# Editing a nanobody against a carboxypeptidase regulatory-like domain

The target is a carboxypeptidase regulatory-like domain-containing protein from Planctomycetaceae.

Target sequence: MRNRSGLLLLLVMLLCYGCGQPDDRLPTARVTGTIAFDGTPLTSGNIMFFPVSGGKHAVGMIGEDGAFHLSTYESGDGAVPGKHKVVIQVSHGSPDGTAVPVKTSSIPAKYSQRDTTTLTAEVAAEGANKLNLNMQP

Starting nanobody, numbered sequentially: QVQLVESGGGLVQPGGSLRLSCVASGFTLSKYNMNWFRQAPGKEREFVAGVGRREDVTYYADSVKGRFTVSRDDAKNTVYLQMNSLKPEDTGVYYCKRADPRRGSELWGQGTQVTVSS

Every structure and binding outcome here is a computed prediction, not a measurement.

## R53->Y + R102->L

The binder's R53, in CDR2, forms a salt bridge with target D65, while R102 in CDR3 has no stable contact. Against the starting design, this mutant likely loses heavily on binding. It finds no reliable pose, perhaps because tyrosine cannot supply the charge that pairs with D65.

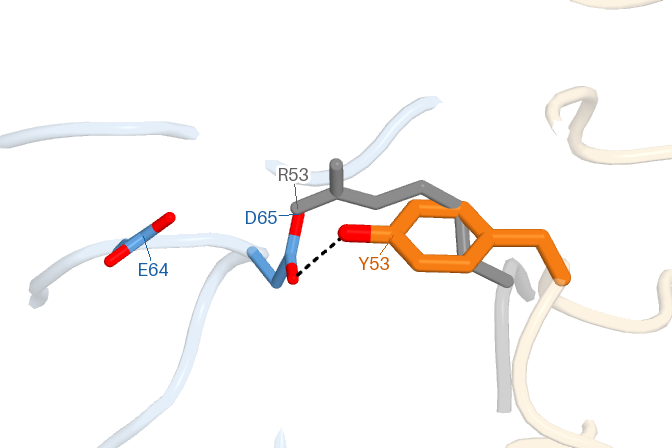
R53->Y near target E64 and D65, with the old side chain gray, the new one orange and target residues blue. Each close-up shows one of several predicted models, with close polar atoms joined by dashes; a bond that most other predictions lack is treated as absent in the text.

## N35->Y + R53->F + R102->K

Alongside the same two arginines, this mutant changes CDR1's N35, which hydrogen bonds to the target's D38 backbone and rests against G39. Affinity will probably fall sharply. No convincing complex emerges. Lysine preserves the charge at 102, so suspicion falls on the lost salt bridge and a bulky ring at 35.

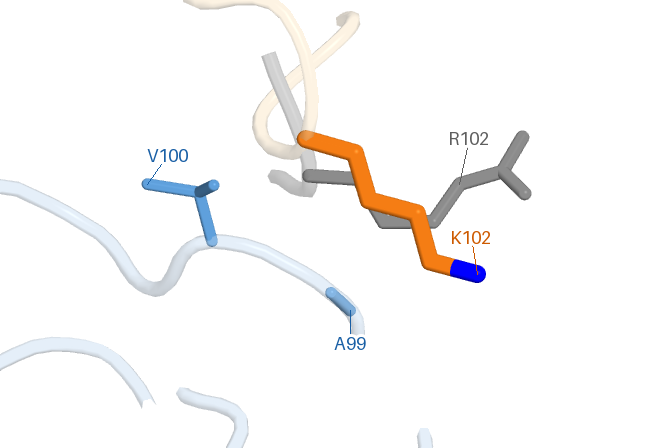
R102->K near target A99 and V100, overlaid on the earlier pose.

## K31->S + G104->N

Neither K31 in CDR1 nor G104 in CDR3 touches the target consistently. The pair is likely beneficial for binding, and becomes the current lead. The new residues make no lasting contact either, and the binder's N35 trades its backbone partner from target D38 to G39. The contacts do not explain the gain.

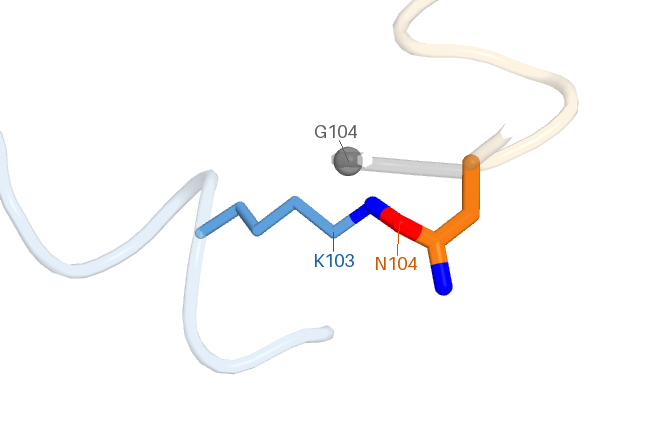
G104->N near target K103.

## N33->E + N35->Y + T58->N

In CDR1, N33 lies against target P41 and N35 bonds to the G39 backbone; T58 in CDR2 only grazes target N132. Predicted affinity trails far behind the current lead's, and the pose is uncertain. A carboxylate is an unpromising partner for proline, and tyrosine may crowd the target loop.

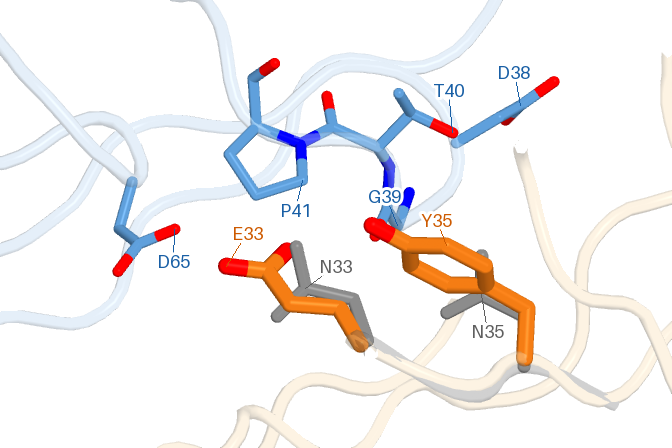
N35->Y and N33->E near target D38 to P41, overlaid on the earlier pose.

## V57->H + Y59->G + R102->Y

CDR2's V57 contacts target T34, and Y59 hydrogen bonds to T34 while covering A36, N132, L133 and N134. The binder's R102 now brushes target T43. Against the current lead, the mutant likely loses by a wide margin, with no dependable pose. Glycine removes a ring spanning two target strands, the most plausible cause.

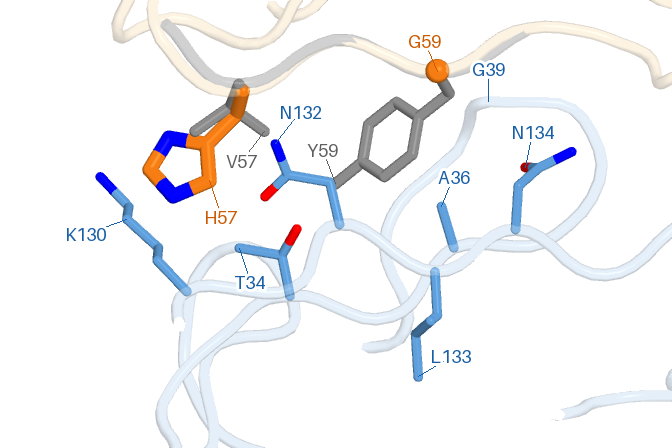
Y59->G and V57->H near target T34, A36 and N132 to N134, overlaid on the earlier pose.

## N35->L + T58->S + Y59->D

These edits replace the binder's N35, bonded to target G39, along with the peripheral T58 and the strand-covering Y59. Affinity will probably drop steeply, and no placement is convincing. Leucine's side chain cannot hydrogen bond, and aspartate puts a charge where a broad ring sat; either could be responsible.

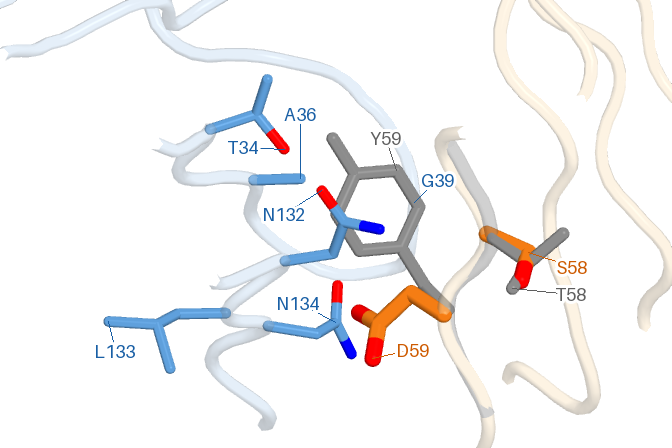
Y59->D and T58->S near target T34, A36 and N132 to N134, overlaid on the earlier pose.

## Y59->F + K97->Y + P101->W

Besides Y59, two CDR3 residues change: K97, which skims target T40, and P101, which sits against T40 and T43. The combination is likely very detrimental to binding, and yields no trustworthy pose. Phenylalanine lacks only the hydroxyl, but two large new aromatics in CDR3 could equally be the trouble.

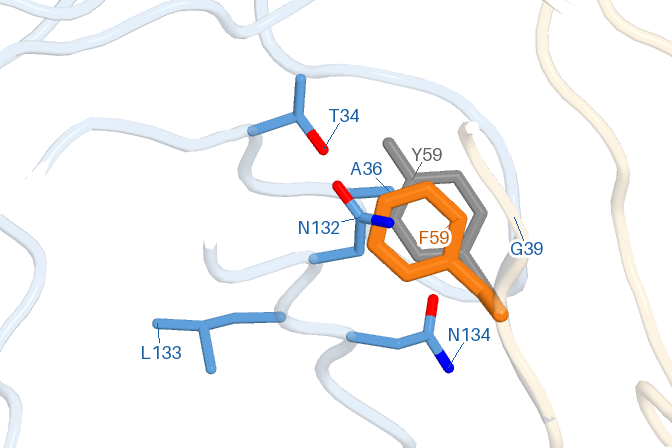
Y59->F near target T34, A36 and N132 to N134, overlaid on the earlier pose.

## Y59->S + K97->L

Here the binder gives up Y59 on the target strands and K97 at the edge of target T40. Expected affinity falls well short of the current lead's, with no settled pose. Serine keeps a hydroxyl, but presumably has neither the reach nor the surface of tyrosine.

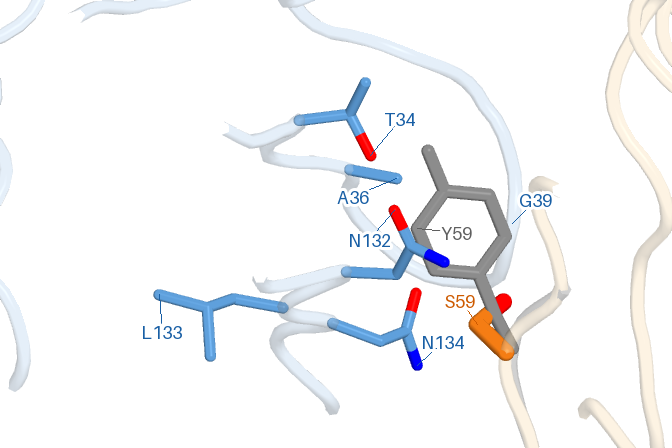
Y59->S near target T34, A36 and N132 to N134, overlaid on the earlier pose.

## N35->Y + R54->E + R102->H

The binder's N35 holds the target G39 backbone, R54 in CDR2 sits near the like-charged target K130, and R102 grazes T43. This mutant likely loses badly to the current lead, and its docking is unresolved. Glutamate should suit K130, but any benefit may be swamped by tyrosine at 35, present in two earlier losses.

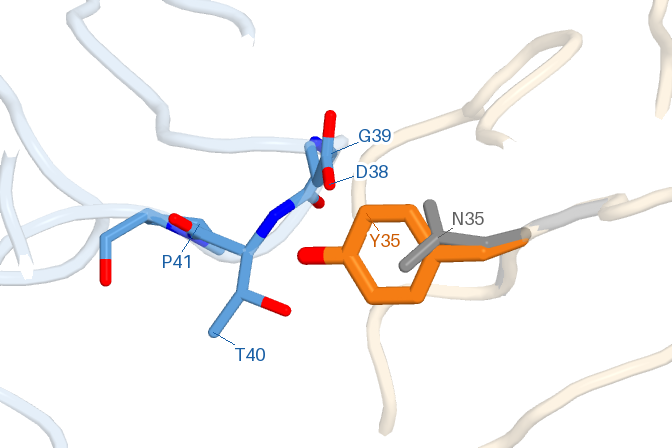
N35->Y near target D38 to P41, overlaid on the earlier pose.

## D56->Q + Y59->S

In CDR2, D56 makes a salt bridge with target K130, close to Y59's patch on the strands. With both replaced, affinity will probably decrease greatly. No reliable complex forms. Glutamine forfeits the charge pair, though the shared serine at 59 could account for both this loss and the earlier one.

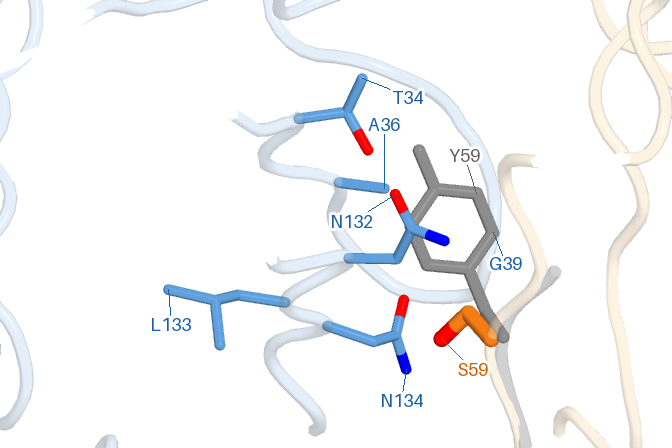
Y59->S near target T34, A36 and N132 to N134, overlaid on the earlier pose.

## Y59->R + N104->S

The binder's Y59 lies across the target strands, whereas N104 has no regular partner. These edits are likely strongly detrimental to binding, leaving the pose undefined. Arginine has length, but a flexible, charged chain is probably a poor substitute for a flat ring on this uncharged patch.

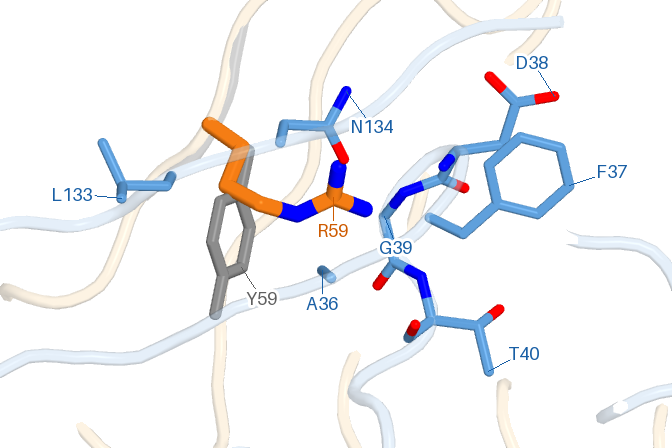
Y59->R near target A36 to T40, L133 and N134, overlaid on the earlier pose.

## D56->Y + P101->L

The binder's D56 pairs with target K130, and its P101 rests on T40 and T43. Predicted affinity trails the current lead's, though a pose survives. Y56 finds no lasting partner, while L101 meets target T40 and K103. The binder's N35 switches its hydrogen bond from G39 to T40, F37 leaves D38, and V57 and Y59 pick up N132 and G39, respectively. The lost salt bridge or this rearrangement may be the cost.

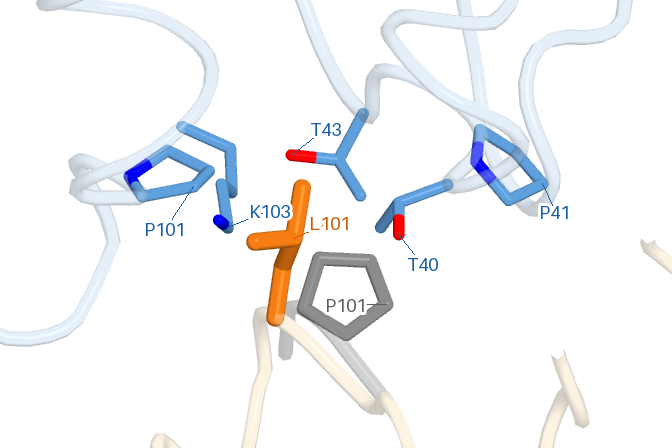
P101->L near target T40, P41, T43 and K103.

## V57->I + Y59->A

Both binder residues contact target T34, with Y59 extending to A36 and N132 through N134. Against the current lead, the mutant likely loses heavily, and no pose is credible. Isoleucine adds just one carbon, so stripping away the ring looks the likelier cause.

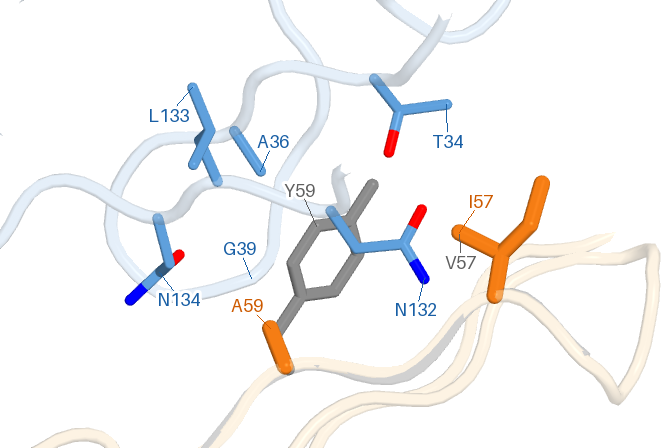
Y59->A and V57->I near target T34, A36 and N132 to N134, overlaid on the earlier pose.

## N33->K + R54->Q + Y59->L

The binder's N33 touches target P41, R54 is near K130, and Y59 covers the strands. Affinity will probably decline severely, with no clear binding mode. Removing a repulsion at 54 is evidently not enough. Leucine may lack tyrosine's flat face and hydroxyl, and lysine may be ill suited to P41.

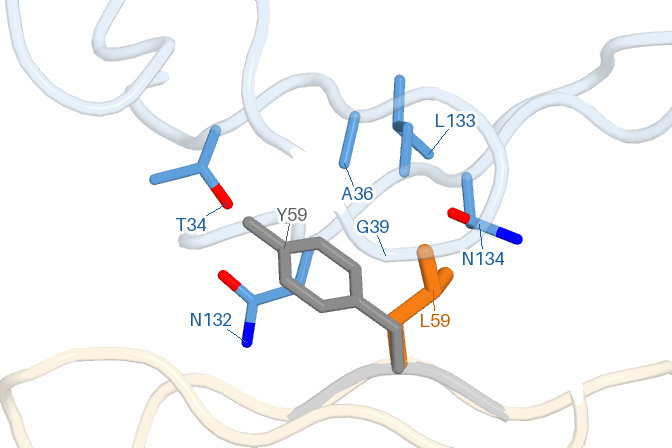
Y59->L near target T34, A36 and N132 to N134, overlaid on the earlier pose.

## N33->V + A99->I + P101->L

All three binder residues face one target loop: N33 at P41, A99 at T40, and P101 at T40 and T43. The set is likely beneficial for binding, and becomes the current lead. V33 and L101 both contact P41, and I99 sits against T40. Aliphatic side chains plausibly suit the proline ring and threonine methyl. Since L101 also appeared in a losing mutant, its value may depend on its neighbours.

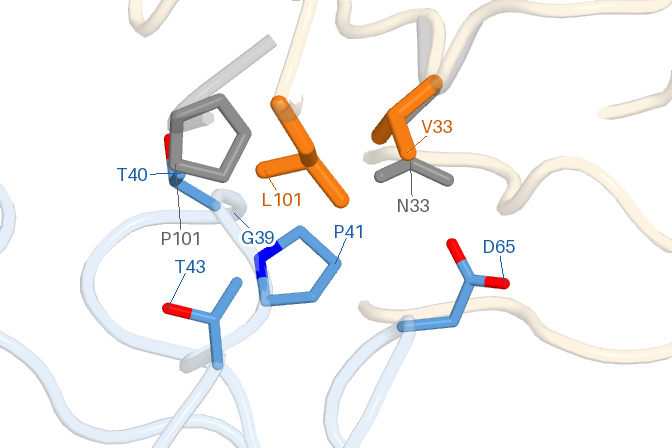
P101->L and N33->V near target G39, T40, P41 and T43.

## D56->G + Y59->V

The binder's D56 now has a backbone hydrogen bond to target N132 as well as its K130 salt bridge; Y59 still spans the strands. Modelled affinity lies far below the current lead's, without a dependable pose. Valine probably covers too little surface, and glycine may loosen CDR2.

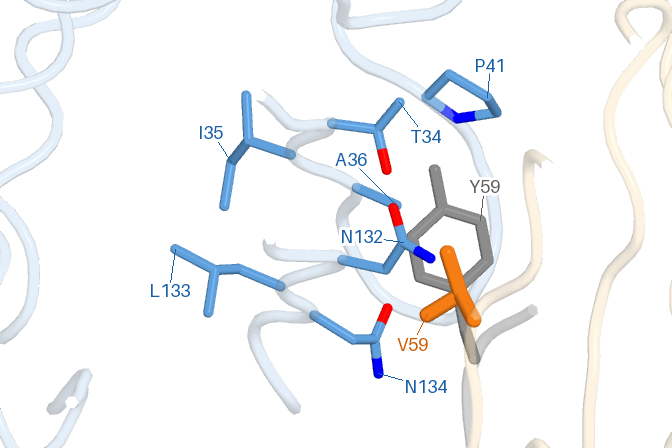
Y59->V near target T34, A36 and N132 to N134.

## L29->V + G52->L + E55->P

None of these binder residues, L29 in CDR1 or G52 and E55 in CDR2, makes a persistent contact. Against the current lead, the mutant likely wins on binding, and is carried forward. V29 and P55 remain off the target, but L52 reaches both T34 and P41, perhaps filling a gap between strand and loop. Proline may also stiffen CDR2.

Nearby, the binder's D56 loses both its bonds, T58 takes over backbone bonding to N132, and F47 regains N134. Y59 moves its hydrogen bond from T34 to the G39 backbone. Neither the K130 salt bridge nor the T34 bond therefore seems essential.

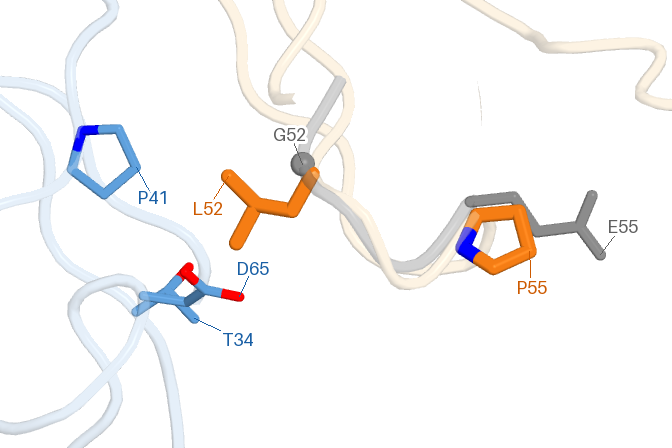
G52->L and E55->P near target T34, P41 and D65.

## What this target wants from a binder

The best design carries L29->V + K31->S + N33->V + G52->L + E55->P + A99->I + P101->L + G104->N. It is predicted to bind far better than the start, with a confidently modelled interface.

Final sequence: QVQLVESGGGLVQPGGSLRLSCVASGFTVSSYVMNWFRQAPGKEREFVAGVLRRPDVTYYADSVKGRFTVSRDDAKNTVYLQMNSLKPEDTGVYYCKRIDLRRNSELWGQGTQVTVSS

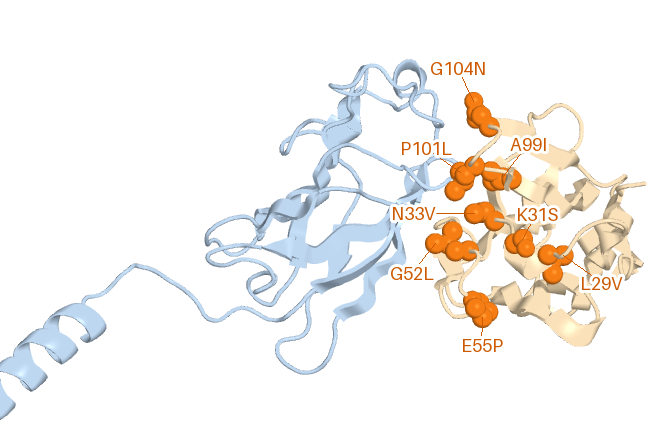
The final complex, with the target pale blue, the binder pale orange and side chains that differ from the start as orange spheres.

The predictions favor aliphatic side chains around the target's T40 and P41: binder V33, L52 and L101 on the proline, and I99 on the threonine. Framework F37 and F47 lie against target D38, with F47 also reaching G39 and N134. V57 and L52 cover target T34, and N104 touches the target's P101.

They also favor keeping tyrosine at binder position 59, over target A36, G39 and N132; a compact hydrogen-bonding asparagine at 35, for the G39 backbone; and a positive arginine at 53, which ends up pairing with both E64 and D65.

Avoid replacing those three, since every mutant that does so is predicted to bind far worse. Charged residues at 33 likewise appear only in heavy losses. Because no edit is tested alone, these preferences are inferences, best supported at position 59.